# Shaping a minibinder against the RelE toxin

The target is Streptomyces RelE, the mRNA-degrading toxin of the RelBE toxin-antitoxin system: MTWRVLWEPAALNAATGHLKDDPQGVDALLRATDQLAEDERPEGSRAWGVDHRRLHHGPWRILYRIDAEARTLHIEHIGRTVM

The starting design is a minibinder of 63 residues: MTEERIKRIEKIAKEYLKLNGSPVEAILALQKENGVSALEIFRIFVKVAMEYEDEFKEEEEEQ

This is the structural model for those sequences.
């Protein structure tokens, strides 16, 4: 079964803050998080504590929590690196 | 969601992107009004941002 992907408001705010300056990058970010629905431990991700993972995708760093009881991945934080 | 509702959401998205603000509150409000997920609304905002990118860039470079 696939995972539900739920964006927390803080993560949504961080991502939408780039819509004017880098809409193509935000689209790529959105597609990377959509792929988590099919594979919660993709290449480029690593464990971050007990329930969290961190995914690096291009300039993006994505912190998410795996909620196995609800079958949901919670996107909690979005960071963007320079370079 | 009907094509009419999608076009209305797109118009609102364009207005919010022009205002140099975060559209998070608009996305959450549209989620509640349309009975869809915030992610579905967010996808529409991304699509609009890509389609109208040149309009936003021209305003920034007017200096």
């Amino acid at each position: 079964m696939t995972w539900r992907v739920l964006w927390e408001p803080a993560a949504l705010n961080a991502a939408t803050g780039h819509l004017k300056d880098d809409p193509q990058g935000v689209d790529a970010l959105l597609r990377a998080t959509d792929q988590l629905a099919e594979d919660e431990r993709p290449e480029g991700s690593r464990a971050w504590g007990v329930d969290h993972r961190r995914l690096h995708h291009g300039p993006w760093r994505i912190l998410y929590r795996i909620d196995a009881e609800a079958r949901t991945l919670h996107i909690e934080h979005i960071g963007r690196t320079v370079m | 969601m009907t094509e009419e509702r999608i076009k209305r959401i797109e118009k609102i998205a364009k207005e919010y992107l022009k205002l140099n603000g975060s559209p998070v509150e608009a996305i959450l409000a549209l989620q509640k009004e349309n009975g869809v997920s915030a992610l579905e609304i967010f996808r529409i905002f991304v699509k609009v941002a890509m389609e109208y990118e040149d309009e936003f860039k021209e305003e920034e470079e007017e200096q």

The site is a largely helical stretch of the target, where hydrophobic Leu12, Leu19, Val26 and Leu30 lie among polar and charged residues such as Asn13, Thr16, Lys20, Asp27 and Asp34. The binder lays its third helix across this surface, with further contacts from its first two helices and the loop between them.

None of these binders has been made or tested, so all structures and outcomes are computed predictions. Each step makes substitutions in the binder, starting from the running best, and is compared with that design.

## The second helix and the loops

Step 1. If the binder takes on proline 23 to leucine and valine 24 to tyrosine, its engagement with the target is predicted to be greatly enhanced. Both sit at the start of helix 2. Leu23 gives up the proline's contact with target Thr16 and reaches target Leu19 and Lys20. Tyr24 keeps the valine's hold on target Leu12 and Asn13 and takes over Thr16. The larger pair probably covers the site more fully, and both are carried forward.

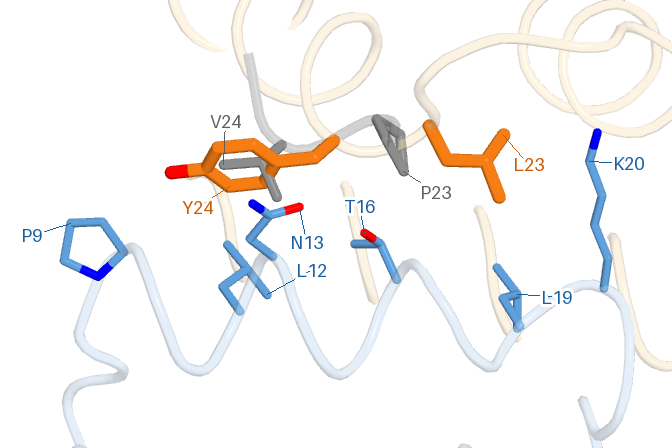
Proline 23 to leucine and valine 24 to tyrosine, with old side chains gray, new ones orange, and target residues including Leu12, Thr16 and Leu19 blue. The close-ups each come from a single predicted structure, whose polar contacts are dashed; some don't hold up in repeat predictions, and the text doesn't count them.

Step 2. If tyrosine 24 to glutamate and lysine 57 to arginine are engineered in, the target is expected to find the binder a looser partner. Glu24 touches only target Asn13, abandoning Leu12 and Thr16. In the loop after helix 3, Arg57 loses the lysine's hydrogen bond to the backbone of target Asp21. Either loss could matter, and neither substitution is kept.

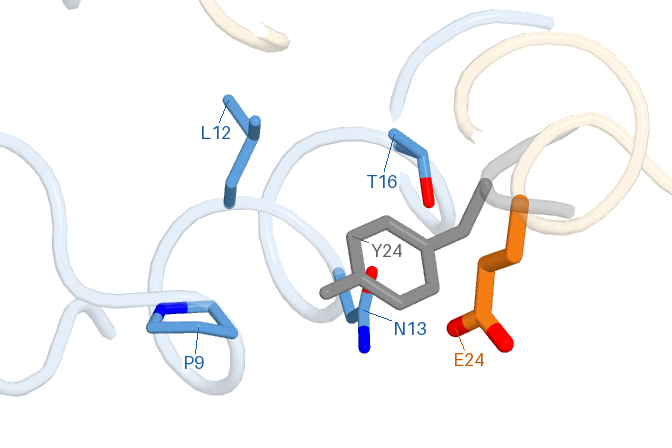
Tyrosine 24 to glutamate, beside target Pro9, Leu12, Asn13 and Thr16.

Step 3. With glycine 21 to lysine and phenylalanine 56 to glutamate, predicted affinity is diminished versus the running best. Lys21, in the first loop, finds no steady partner, and Glu56 loses the ring's contact with target Lys20. An opposite charge seems a poor replacement for a ring that can rest against lysine's hydrocarbon stem.

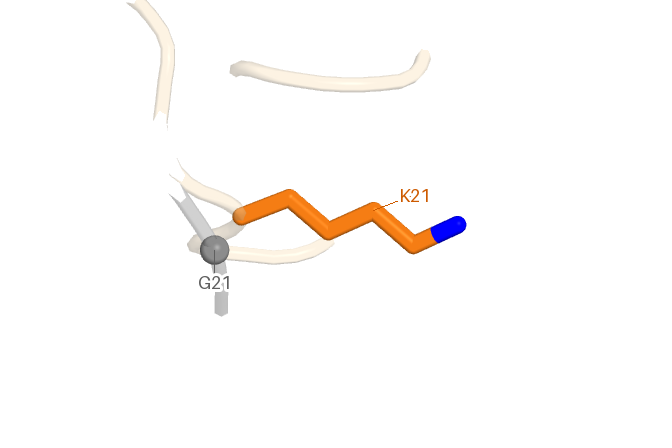
Glycine 21 to lysine, with no target residue near enough to draw.

## The hydrophobic middle of the site

Step 4. Changing leucine 23 to lysine and phenylalanine 42 to isoleucine weakens modelled binding. On helix 3, Phe42 spans target Leu12, Ala15, Thr16, Val26 and Leu30, whereas isoleucine misses Ala15 and Val26. Lys23 keeps target Leu19 but loses Lys20. New contacts elsewhere apparently fail to compensate.

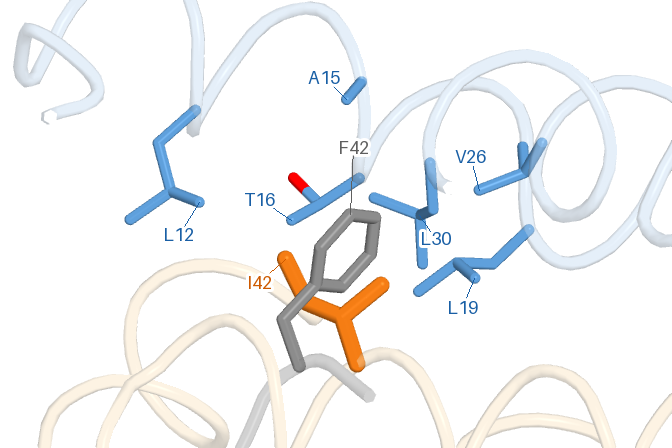
Phenylalanine 42 to isoleucine, among target Leu12, Ala15, Val26 and Leu30.

## Around target Asp27, and away from the interface

Step 5. If the binder takes on leucine 17 to phenylalanine and methionine 50 to lysine, its engagement is expected to be impaired. Phe17, on helix 1, meets target Leu19 as leucine does. Lys50, on helix 3, keeps the methionine's contacts and adds a salt bridge to target Asp27. It also brings positive charge close to target Arg31, which may offset the attraction.

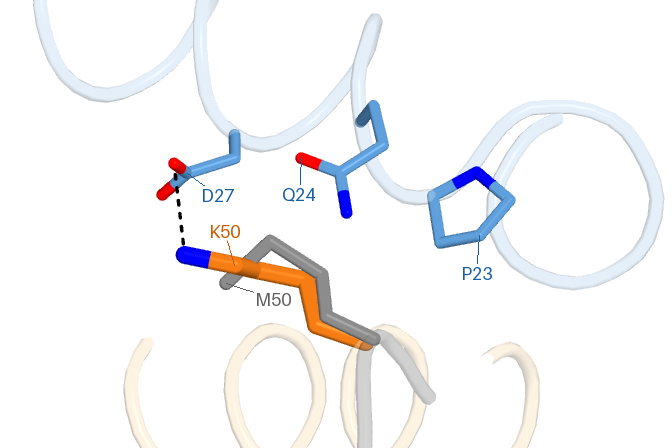
Methionine 50 to lysine, beside target Pro23, Gln24 and Asp27.

Step 6. Build in asparagine 34 to leucine, serine 37 to proline and methionine 50 to isoleucine, and the target is predicted to find a tighter partner. Ile50 rests against target Pro23, Gln24 and Asp27 just as methionine does, while the other two have no steady target contact. Binder Tyr16 gains a backbone hydrogen bond to target Lys20. The contacts explain little, though isoleucine and a loop proline might both reduce flexibility. All three join the running best.

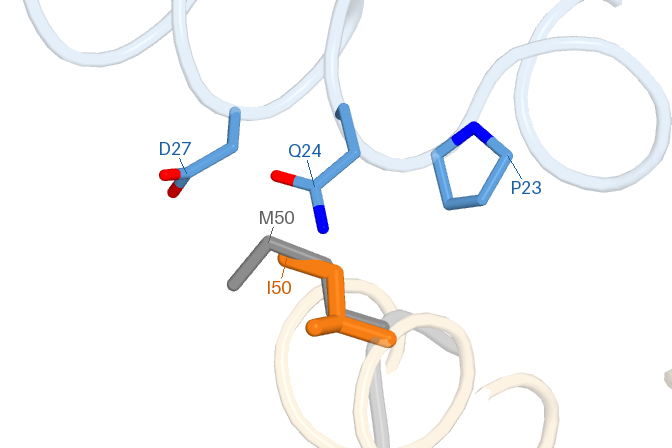
Methionine 50 to isoleucine, beside target Pro23, Gln24 and Asp27.

Step 7. With glutamate 4 to lysine and lysine 14 to leucine, computed affinity improves over the running best. Neither helix 1 position steadily touches the target before or after, so the effect is presumably indirect. Binder Leu17 shifts from target Leu19 to Lys20, forming a backbone hydrogen bond in place of those from binder Tyr16 and Leu19. Binder Ala49 also gains contact with target Pro23. Both substitutions are carried forward.

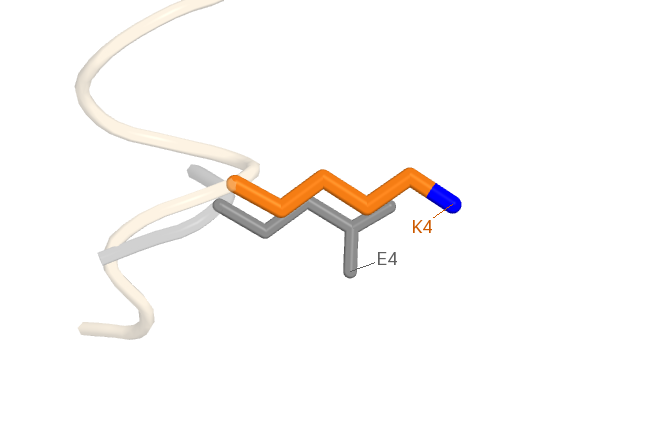
Glutamate 4 to lysine, with no target residue near enough to draw.

## Along target Trp7 to Lys20

Step 8. Changing leucine 17 to proline, asparagine 20 to phenylalanine and phenylalanine 42 to serine greatly weakens predicted binding. Pro17 loses target Lys20, and Phe20 lacks even the asparagine's glancing contact with it. Small, polar Ser42 only grazes target Leu12 and Thr16, probably leaving the hydrophobic patch poorly covered.

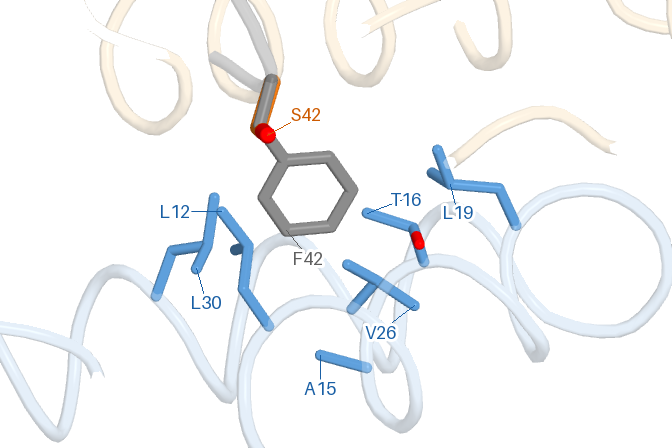
Phenylalanine 42 to serine, among target Leu12, Thr16, Val26 and Leu30.

Step 9. If the binder takes on leucine 17 to phenylalanine, isoleucine 27 to valine and alanine 38 to glutamine, its modelled engagement is severely impaired. The local contacts do not explain this: Phe17 keeps target Lys20 and adds Leu19, Val27 remains marginal, and Gln38 settles against target Leu12. The cost may lie along helix 3 and beyond, where binder Ala49, Phe56 and Lys57 all lose interactions.

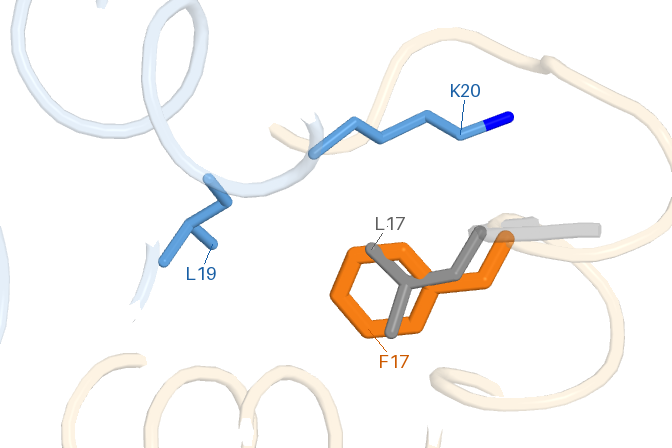
Leucine 17 to phenylalanine, beside target Leu19 and Lys20.

Step 10. If glutamate 15 to leucine and leucine 39 to glutamate are engineered in, the binder is expected to be a looser partner. Position 15 stays off the interface. Glu39, early in helix 3, still lies against target Trp7 but places a negative charge near target Asp34, so repulsion is a plausible cause.

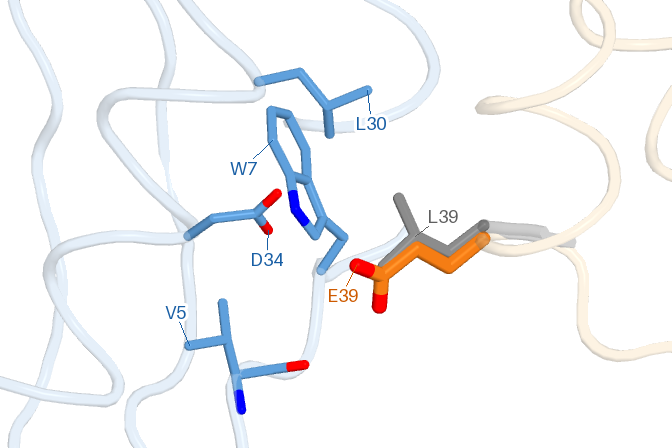
Leucine 39 to glutamate, near target Val5, Trp7, Leu30 and Asp34.

Step 11. With leucine 17 to arginine and tyrosine 24 to glutamine, predicted affinity falls far below the running best. Arg17 loses the backbone hydrogen bond and merely brushes target Leu19 and Lys20. Gln24, like glutamate earlier, retains only target Asn13, suggesting that a flexible polar chain cannot replace the ring over target Leu12 and Thr16.

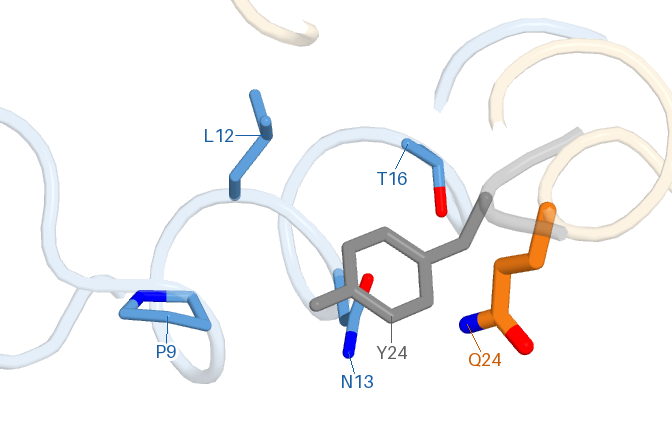
Tyrosine 24 to glutamine, beside target Pro9, Leu12, Asn13 and Thr16.

## The flanks of the site

Step 12. Changing arginine 5 to glutamine and isoleucine 50 to lysine weakens computed binding. Position 5 has no steady target contact either way. Lys50 again pairs with target Asp27 and sits near Arg31, while binder Ala49, Phe56 and Lys57 lose interactions. A new salt bridge is no guarantee of a better design.

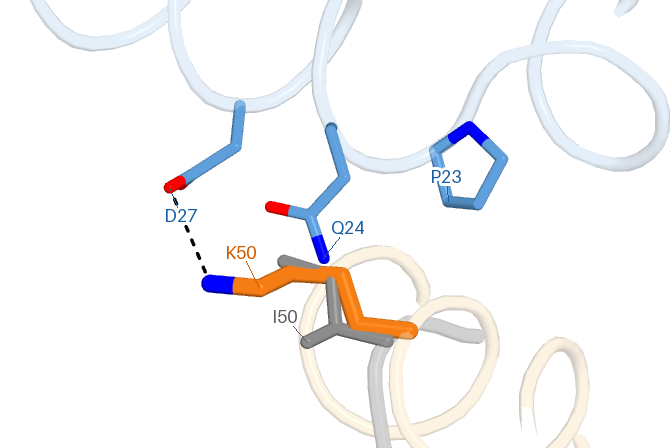
Isoleucine 50 to lysine, beside target Pro23, Gln24 and Asp27.

Step 13. If the binder takes on tyrosine 24 to phenylalanine and isoleucine 50 to lysine, its engagement is predicted to be impaired. Without its hydroxyl, the ring trades target Thr16 for Pro9. Lys50 bridges to target Asp27, this time without a close approach to Arg31, so that repulsion cannot explain every lysine design. The losses at binder Ala49, Phe56 and Lys57 recur.

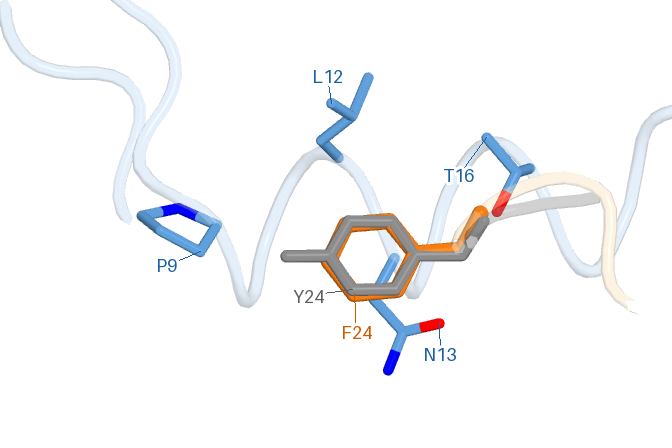
Tyrosine 24 to phenylalanine, beside target Pro9, Leu12, Asn13 and Thr16.

Step 14. Build in leucine 17 to tyrosine and lysine 57 to tyrosine, and the target is expected to find a much looser partner. Tyr17 touches target Lys20 without the backbone hydrogen bond, and Tyr57 lets go of target Asp21. Binder Phe56 also leaves target Lys20, so this whole edge appears to loosen.

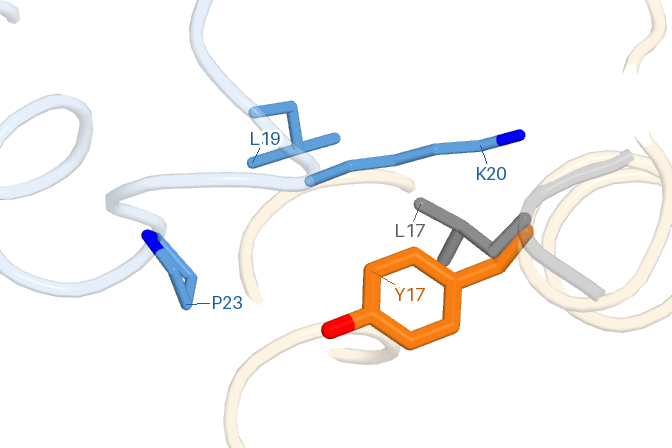
Leucine 17 to tyrosine, near target Leu19, Lys20 and Pro23.

## The face of the third helix

Step 15. With arginine 43 to tyrosine and valine 46 to tyrosine, modelled affinity is sharply diminished versus the running best. Tyr43 exchanges the salt bridge to target Asp34 for contact with Leu30. Tyr46 gains a hydrogen bond to target Asp27 but loses Leu19. The missing charge pair and the added bulk could both contribute.

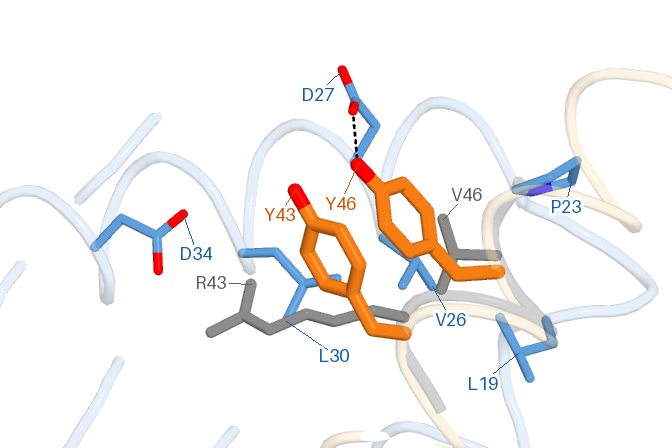
Arginine 43 and valine 46 to tyrosine, facing target Leu19, Asp27, Leu30 and Asp34.

Step 16. Changing tyrosine 24 to histidine and isoleucine 50 to histidine greatly weakens predicted binding. His24 forms a hydrogen bond to target Asn13 but loses Thr16, and His50 keeps only target Gln24. The new polar bond seems not to repay the lost packing.

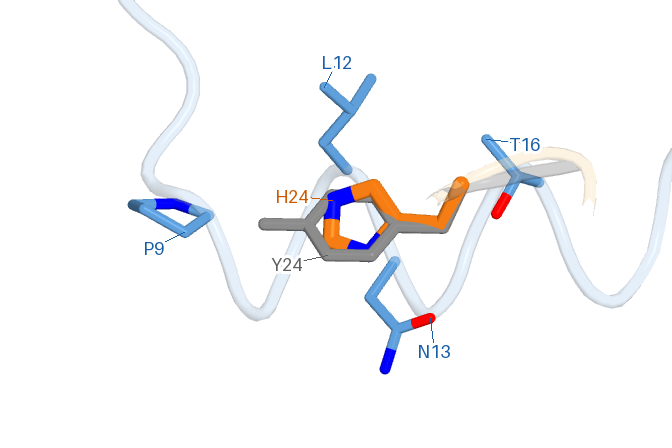
Tyrosine 24 to histidine, beside target Pro9, Leu12, Asn13 and Thr16.

Step 17. If the binder takes on leucine 17 to lysine, alanine 49 to serine and phenylalanine 56 to arginine, its computed engagement is badly impaired. Lys17 and Arg56 both lose target Lys20, plausibly because positive charges replace nonpolar groups beside a lysine. Ser49 keeps target Leu19 but loses Pro23.

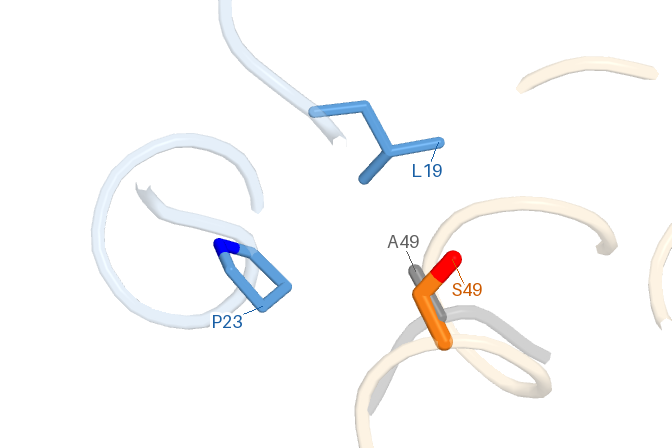
Alanine 49 to serine, beside target Leu19 and Pro23.

Step 18. If alanine 49 to valine, isoleucine 50 to threonine and phenylalanine 56 to glutamate are engineered in, the binder is predicted to be a far looser partner. Val49 preserves the alanine's contacts, but the smaller Thr50 loses target Gln24 and Asp27, and Glu56 again fails to engage target Lys20. Binder Lys57 also releases target Asp21, suggesting that the end of the helix is less well seated.

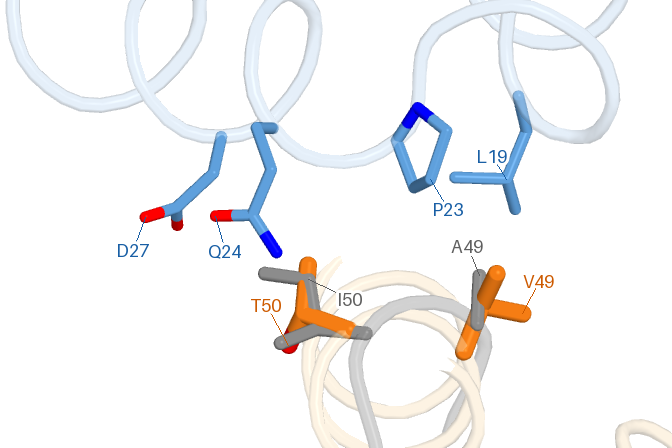
Alanine 49 to valine and isoleucine 50 to threonine, facing target Leu19, Pro23, Gln24 and Asp27.

Step 19. With leucine 17 to tyrosine and glutamate 53 to leucine, expected affinity drops far below the running best. Tyr17 keeps its interactions with target Lys20 and Leu53 still touches target Pro23, so their own contacts offer no explanation. Binder Ala49, Ile50 and Phe56 lose contacts, perhaps because the larger ring disturbs helix 3.

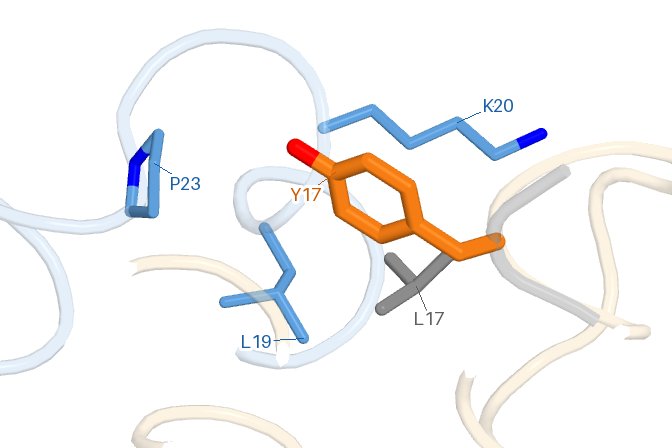
Leucine 17 to tyrosine, near target Leu19, Lys20 and Pro23.

## The whole interface

The best design overall comes from step 7 and is predicted to bind far better than the start: MTEKRIKRIEKIALEYLKLNGSLYEAILALQKELGVPALEIFRIFVKVAIEYEDEFKEEEEEQ

It carries Leu23 and Tyr24 from step 1, Leu34, Pro37 and Ile50 from step 6, and Lys4 and Leu14 from step 7. Its interface is modelled with confidence, although every step combines substitutions, so individual contributions remain inferences.

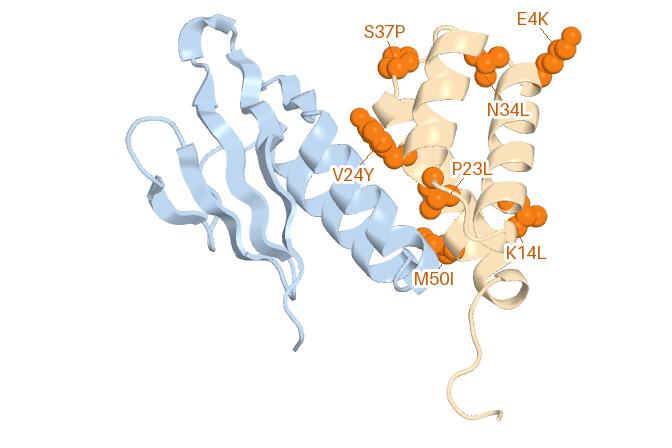
The final complex, with the target pale blue, the binder pale orange, and side chains that differ from the start as orange spheres.

The predictions favor a mostly nonpolar face on the binder's third helix. A large ring at Phe42 covers the patch between target Leu12 and Leu30, compact Val46 and Ala49 meet target Leu19, and Ile50 lies across target Pro23, Gln24 and Asp27. On helix 2, they favor Leu23 against target Leu19 together with Tyr24, the only residue tried at that position that reaches target Thr16.

At the edges, the favored binder meets target Lys20 with nonpolar Leu17 and Phe56, pairs Arg43 with target Asp34, and holds the backbone of target Asp21 with Lys57. The predictions argue against shrinking binder Phe42, replacing Leu17 or Tyr24, crowding positions 43 and 46 with rings, placing an acid at 39, or putting polar or charged side chains at 50 and 56, even where the target offers an opposite charge nearby.